# Designing a minibinder for a Chitinophaga viral A-type inclusion protein

A phenylalanine on a loop marks this site, next to helices that offer several methionines and a scattering of charged side chains. The target is a viral A-type inclusion protein from Chitinophaga, possibly a single domain of it, and the binder is a helical protein of 76 residues. All structures and outcomes here are model predictions, and none comes from an experiment.

Target sequence: MLRKKLGVLSTSTLAIGLLLSACQSGGNQAAEKSKIADSVKMLNKEVMEIHDAAMGKMITIRNLKQELGQNSDSLQKLKQPVPPTLLQAMNQLDSANAAMNTWMEEFDFDMEGKTDAEKLSYLKEELVKVTNVKLMMENSIEQAKPIEK

Starting binder: SLRKIKKVMSWGRYLAEEAGSEREARRLREAIRFIEEFMAANAGEPDTDALARRLKRELERRFPELPEQYLDLLAS

In silico complex, binder last:
């Protein structure tokens, strides 16, 4: 006459288990949305840090363009040939400047109409692009420095 | 185009936040305010590319210390 015990305890345990499952599901979805939003913020910061480092080189690029242009003009006035390496360095400085301008013109600050997942995908692509622009600017400077006087 | 001016405003706000000195930040905020006033004064202008070129010249005259890359956003 002592066998009513299992049914009552099992019912209570099931009710507690269901509540915990519902809480865990809601918590996991909220945590995943928060991780995506945090990743968007982190990537946006990283993109902008690379841009800022690249912008620091703009004064150097401008000064090198001016110096090489003056050298080219002086050689032309003296009716001396302008070395191909001088012209190549000037062209690469111009291309690096244009690449930064194009990237800044095309970059979507607001990302309006994008979900957080779309923002994440966009910023991953832009990180690659702005990194390549920075490299292009660095390479243009390195090629121009040995030529300047 | 109005897209170029929106870009200049967005980059201007960013540069003002990241300015290395309060003087630089103040000048960028002044430039942003000037752009807003300029656009309000020219709100009916149908040739927005000409408007952007005029704005670039005014900024060069009034704020010669601004980075050329920033002002070049108004060039087409």
């Amino acid at each position: 006459m002592l066998r009513k015990k299992l049914g009552v305890l099992s019912t209570s345990t099931l009710a507690i288990g269901l509540l915990l499952s519902a809480c865990q599901s809601g918590g996991n979805q909220a945590a995943e949305k928060s991780k995506i939003a945090d990743s968007v913020k982190m990537l946006n910061k990283e993109v902008m840090e690379i841009h800022d480092a690249a912008m620091g080189k703009m004064i150097t690029i401008r000064n090198l363009k001016q110096e090489l242009g003056q050298n080219s003009d002086s050689l032309q006035k003296l009716k001396q040939p302008v070395p191909p390496t001088l012209l190549q360095a000037m062209n690469q400085l111009d291309s690096a400047n244009a690449a930064m301008n194009t990237w800044m013109e095309e970059f979507d600050f607001d990302m309006e109409g994008k979900t957080d997942a779309e923002k994440l995908s966009y910023l991953k692509e832009e990180l690659v692009k702005v990194t390549n622009v920075k490299l292009m600017m660095e390479n243009s400077i390195e090629q121009a420095k040995p030529i300047e006087k | 185009s109005l897209r170029k001016i929106k870009k200049v405003m967005s980059w201007g706000r960013y540069l003002a936040e990241e300015a290395g000195s309060e003087r630089e930040a103040r000048r960028l905020r002044e430039a942003i305010r000037f752009i807003e006033e300029f656009m309000a004064a020219n709100a009916g202008e149908p040739d927005t590319d000409a408007l952007a070129r005029r704005l670039k010249r005014e900024l060069e005259r009034r704020f010669p210390e601004l980075p050329e890359q920033y002002l070049d956003l108004l060039a087409s």

On the binder's helix 1, W11 sits among target M48, H51, W103, M104, F107 and the loop phenylalanine F109, and hydrogen-bonds to the M104 backbone. Binder K7, S10 and Y14 make contacts around it. From helix 4, binder E68 pairs with target R62, Q69 lies against M55 and M58, and L73 meets M104 and E105.

Each variant carries substitutions in the binder and is compared with the running best, initially the starting design.

## E68→L + D72→E

Predicted affinity falls with E68→L + D72→E. On helix 4, E68 forms a salt bridge with target R62, while D72 only grazes R62 and N101. Leucine cannot pair with a charge, which may matter, but the variant has no reliable pose in which to check either substitution.

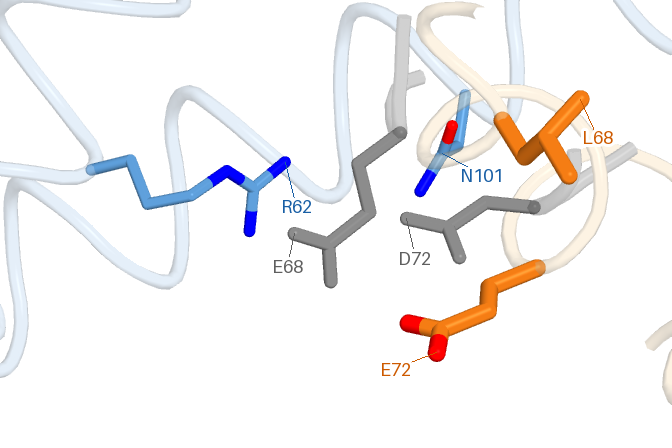
E68→L and D72→E laid onto the earlier design's pose near target R62 and N101, with old side chains gray, new ones orange and target residues blue. These views use one predicted model apiece and draw its polar contacts as dashes; the discussion ignores those that don't recur across predictions.

## R3→N + E18→Q

R3→N + E18→Q is inferior by the score, and its placement on the target is uncertain. Both positions are on helix 1, where R3 just brushes target E105 and E18 has no stable contact. Such sparse contacts do not explain the loss.

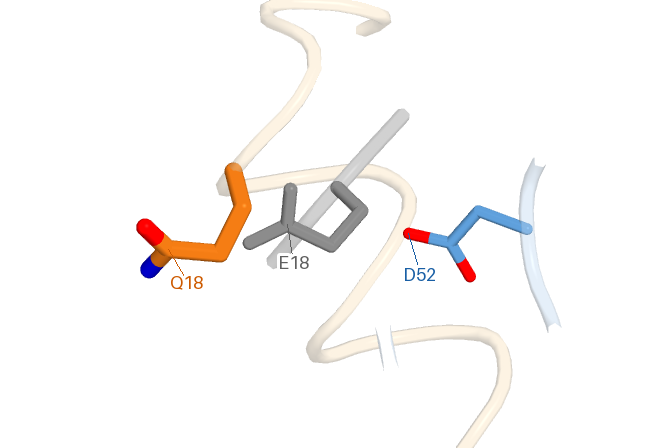
E18→Q near target D52, laid onto the earlier design's pose.

## R3→P + E68→I

With R3→P + E68→I, predicted affinity decreases sharply and no dependable pose emerges. Proline may disturb the beginning of helix 1, and isoleucine gives up the charge that pairs with target R62. Either could contribute.

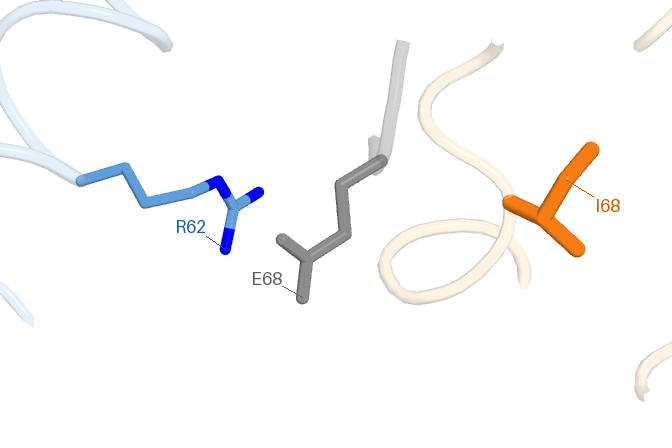
E68→I beside target R62, laid onto the earlier design's pose.

## Y14→K + E18→D

Y14→K + E18→D brings a steep fall in predicted affinity. Binder Y14 rests on target M48, D52 and F109 and hydrogen-bonds to D52. Lysine could complement that acid but lacks a ring to cover the nonpolar neighbors, and aspartate at 18 is a poor helix former. With no trustworthy pose, these remain inferences.

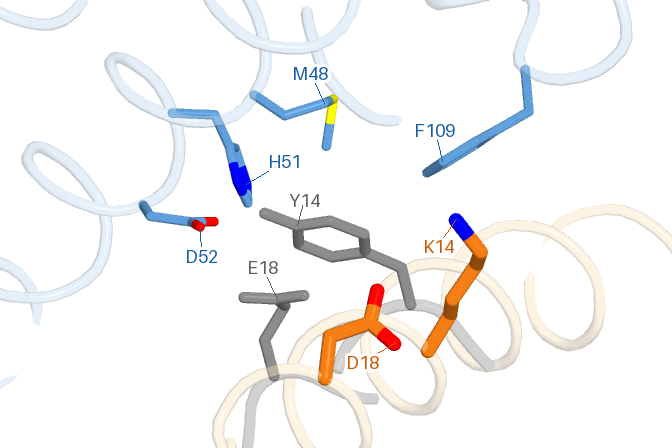
Y14→K and E18→D laid onto the earlier design's pose near target M48, H51, D52 and F109.

## R3→F + S10→E

By the score, R3→F + S10→E is far inferior. Phenylalanine removes a positive charge near target E105, and glutamate replaces a small side chain that touches target F109. The model cannot place this variant with confidence, so the cause is unresolved.

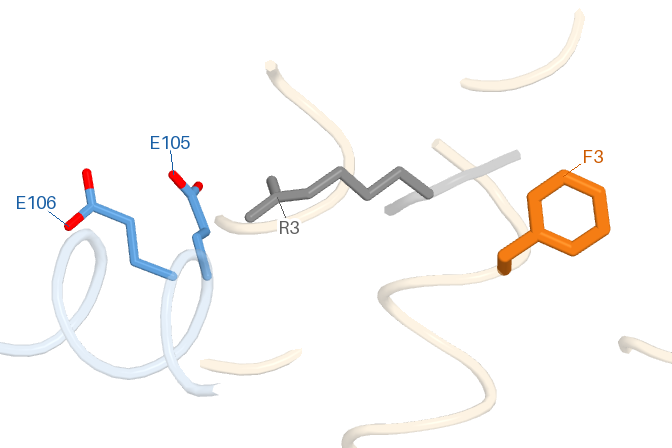
R3→F near target E105 and E106, laid onto the earlier design's pose.

## M9→K + S10→Q

Predicted affinity rises strongly with M9→K + S10→Q. Binder position 9 has no steady contact with either side chain. Q10 keeps the serine's contact with target F109 and reaches far enough to hydrogen-bond to D110. That bond is a plausible contributor, though an indirect effect of K9 cannot be excluded. This variant becomes the running best.

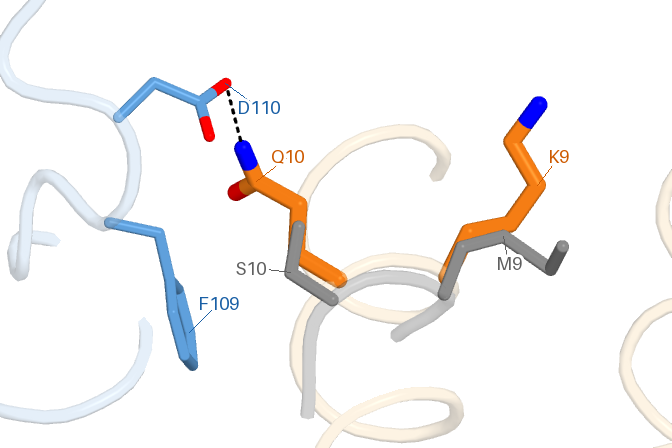
S10→Q and M9→K, shown with target F109 and D110.

## E18→K + Q69→E

E18→K + Q69→E gives a large increase in predicted affinity. In the running best, E18 lies close to the like charge of target D52, and lysine turns that into a salt bridge. On helix 4, E69 keeps the contacts with target M55 and M58 and adds a salt bridge to R62. Binder Y70 also settles against target H51, M55 and M104. Better charge matching and extra packing could both help, and both substitutions are carried forward.

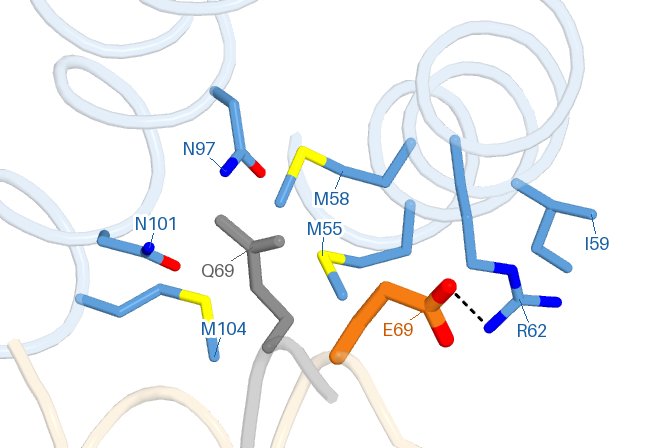
Q69→E among target M55, M58, I59, R62, N97, N101 and M104.

## R3→K + G12→L

R3→K + G12→L is superior by the score. R3 only skims target E105 and E106, and neither K3 nor L12 touches the target steadily, so the contacts do not account for the gain. Leucine favors a helix more than glycine does and may stabilize helix 1 beside W11. The pair joins the running best.

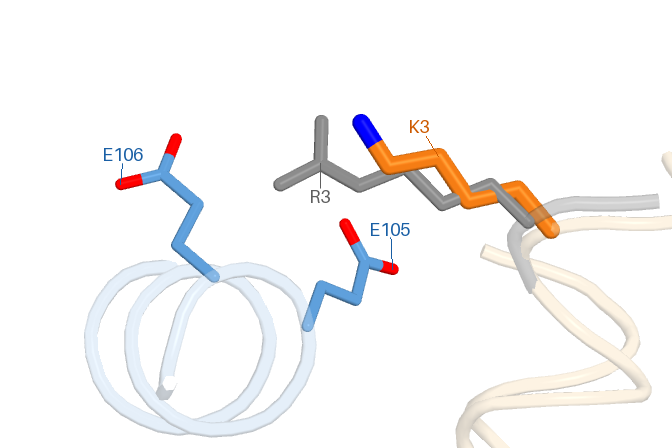
R3→K near target E105 and E106.

## K18→E + S76→R

Predicted affinity is essentially unchanged by K18→E + S76→R. Binder position 18 loses its salt bridge to target D52. At the binder's tail, S76 hydrogen-bonds to target E105, whereas arginine forms a salt bridge with it, lies against N101 and hydrogen-bonds to T102. The changes may offset each other, or both may matter little. The running best keeps K18 and S76.

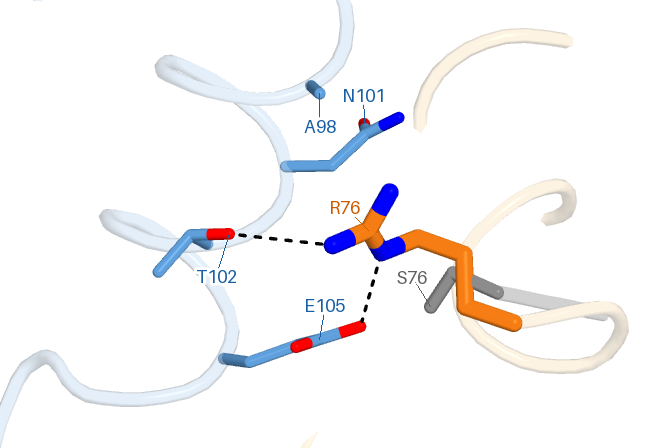
S76→R with target A98, N101, T102 and E105.

## Y14→L + D72→Y

For Y14→L + D72→Y, predicted affinity decreases. Leucine still touches target M48 but loses F109 and D52, including the hydrogen bond. Y72 reaches target M58 and N97, where D72 has no steady contact, and binder K4 and L73 pick up target E105. These additions apparently fail to make up for the missing ring at 14.

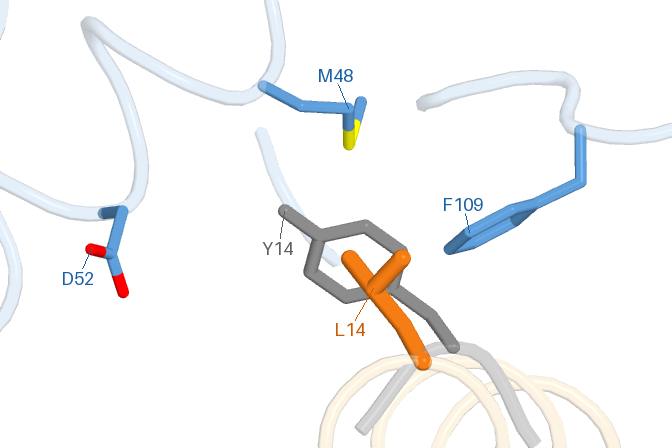
Y14→L beside target M48, D52 and F109.

## W11→M + E69→Y

Predicted affinity falls a long way with W11→M + E69→Y, and the pose becomes unreliable. Methionine has neither the broad ring that W11 sets into the target's nonpolar cluster nor the NH that bonds to the M104 backbone. Tyrosine at 69 cannot form the salt bridge with target R62. Both helices are altered at once, so neither substitution takes the blame alone.

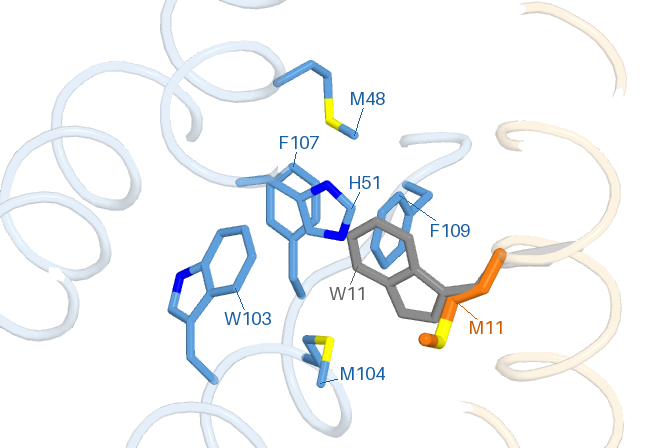
W11→M among target M48, H51, W103, M104, F107 and F109.

## Q10→S + E69→Q

The double reversion Q10→S + E69→Q is inferior by the score. Serine still touches target F109, as Q10 does, and glutamine at 69 still lies on M55 and M58. The visible loss is the salt bridge to target R62, suggesting that the charge at 69 is useful, though the shorter side chain at 10 may also cost something.

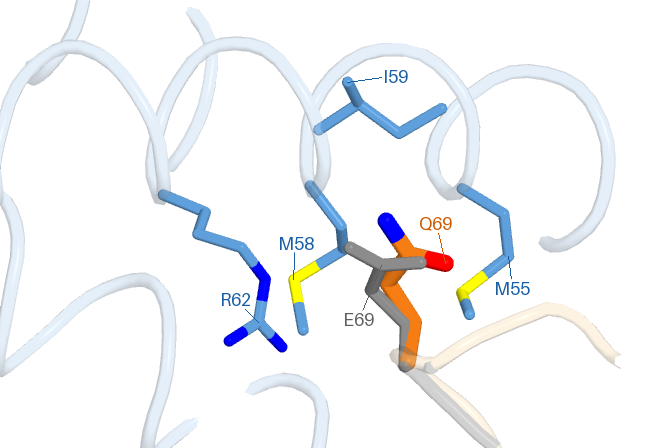
E69→Q with target M55, M58, I59 and R62.

## Y14→W + S76→T

Y14→W + S76→T leaves predicted affinity about level. Tryptophan gives up target F109 but preserves the packing on M48 and D52 and the hydrogen bond to D52. T76 loses the serine's bond to target E105. An aromatic hydrogen-bond donor seems to suffice at 14, and the tail's bond looks dispensable. Neither substitution is kept.

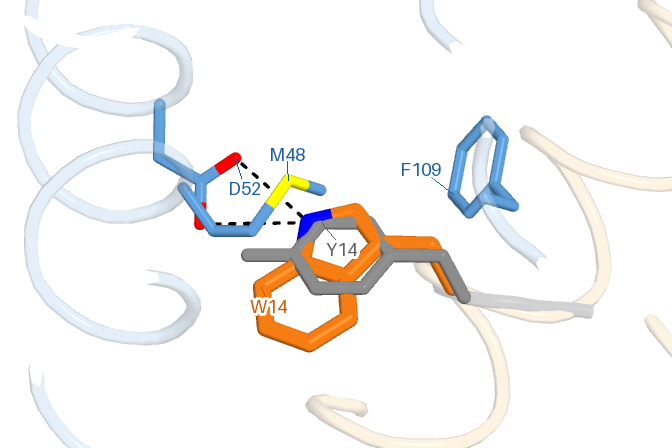
Y14→W beside target M48, D52 and F109.

## E69→Q + Y70→E

With E69→Q + Y70→E, predicted affinity falls. Q69 trades the salt bridge to target R62 for a hydrogen bond to N101, and binder E68 stops packing on R62. E70 retains only target M104, losing the ring's contacts with H51 and M55. Binder Q10 gains a bond to target D110 and L73 touches E105, but these seem too little to offset the losses.

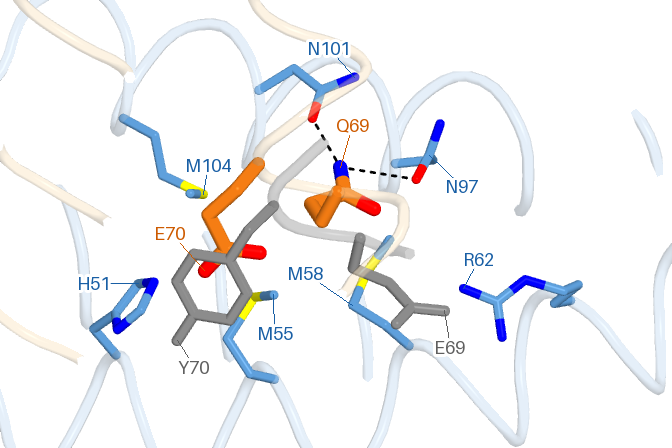
E69→Q and Y70→E with target H51, M55, M58, R62, N97, N101 and M104.

## Q10→F + S76→A

Predicted affinity decreases with Q10→F + S76→A. Rather than stacking on target F109, the new ring loses that contact and merely brushes D110. Alanine cannot hydrogen-bond to target E105, and binder K7 slips off M104. Since the T76 variant also loses the tail's bond at no clear cost, position 10 is the likelier cause.

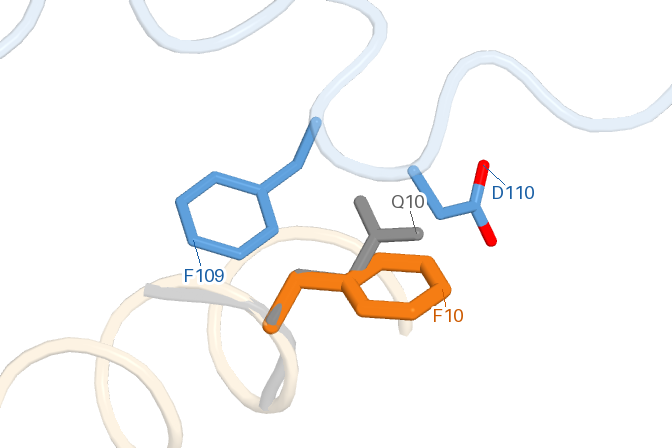
Q10→F near target F109 and D110.

## K18→Q + L73→I

K18→Q + L73→I is comparable to the running best by the score and is not adopted. Q18 loses the salt bridge to target D52. I73 stays on target M104 while exchanging N101 for E105, which binder K4 now touches too. This is another variant that does without the K18 bridge, so its contribution is probably modest.

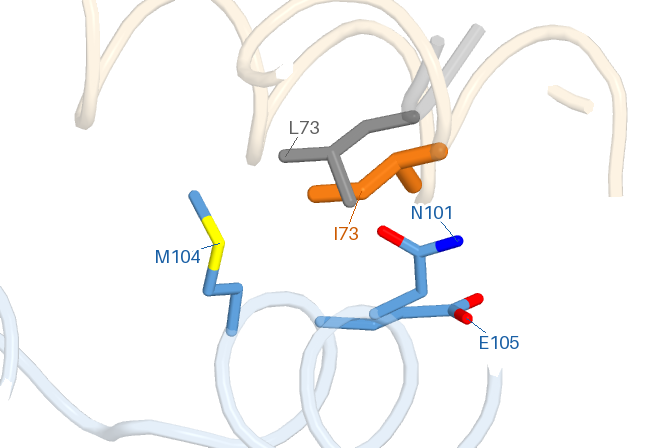
L73→I with target N101, M104 and E105.

## Q10→E + E68→P

Predicted affinity holds roughly steady with Q10→E + E68→P. E10 still packs on target F109, despite the like charge of D110 nearby. P68 touches target R62 without a salt bridge, perhaps tolerated because binder E69 also pairs with that arginine. Neither glutamate at 10 nor loss of the charge at 68 is necessarily harmful, then. The running best is unchanged.

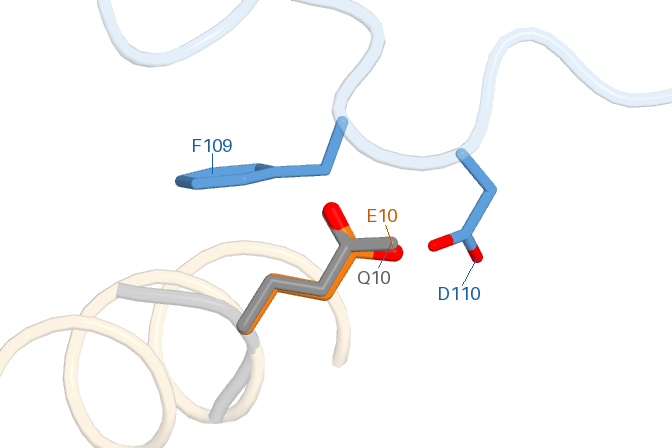
Q10→E beside target F109 and D110.

## Y14→E + E68→W

Y14→E + E68→W is much inferior by the score and yields no credible pose. Glutamate removes the ring from target M48 and F109 and would put an acid beside D52, in keeping with the other losses when position 14 is not aromatic. The bulky tryptophan next to target R62 may add to the damage.

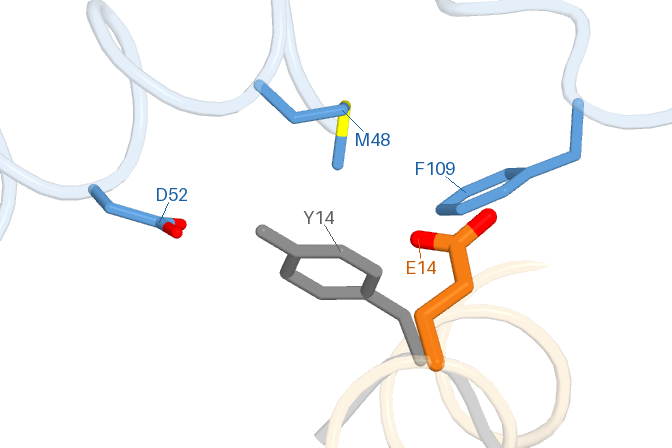
Y14→E near target M48, D52 and F109, laid onto the earlier design's pose.

## The final design

The best design overall carries R3→K + M9→K + S10→Q + G12→L + E18→K + Q69→E. Its predicted affinity is far above that of the start, and its interface is modelled with confidence.

Final binder: SLKKIKKVKQWLRYLAEKAGSEREARRLREAIRFIEEFMAANAGEPDTDALARRLKRELERRFPELPEEYLDLLAS

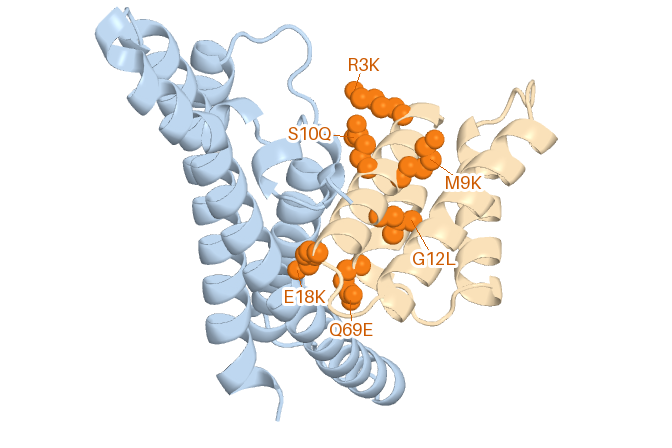
The final complex, with the target pale blue, the binder pale orange and side chains that differ from the start as orange spheres.

## What this target wants from a binder

The predictions favor an aromatic core on binder helix 1. W11 fills the cluster around target M48, W103, M104, F107 and F109, with K7 bonding to the F107 backbone nearby. Position 14 does best with a ring that can also donate a hydrogen bond to target D52, either tyrosine or tryptophan. At 10, glutamine or glutamate maintains contact with F109.

On helix 4, they favor glutamate at 69 to pair with target R62, tyrosine at 70 over H51, M55 and M104, and leucine or isoleucine at 73 against M104. Lysine at 18 complements target D52 but appears replaceable, as do S76 and, with E69 present, E68. K3, K9 and L12 arrive in improved variants without steady target contacts, so any benefit is presumably indirect.

The predictions argue against removing the rings at 11, 14 or 70, neutralizing 69, or placing phenylalanine at 10. Variants with an uncharged residue at 3, or with leucine, isoleucine or tryptophan at 68, also fare poorly. Every substitution is tested in a pair, so these preferences for single positions remain inferences.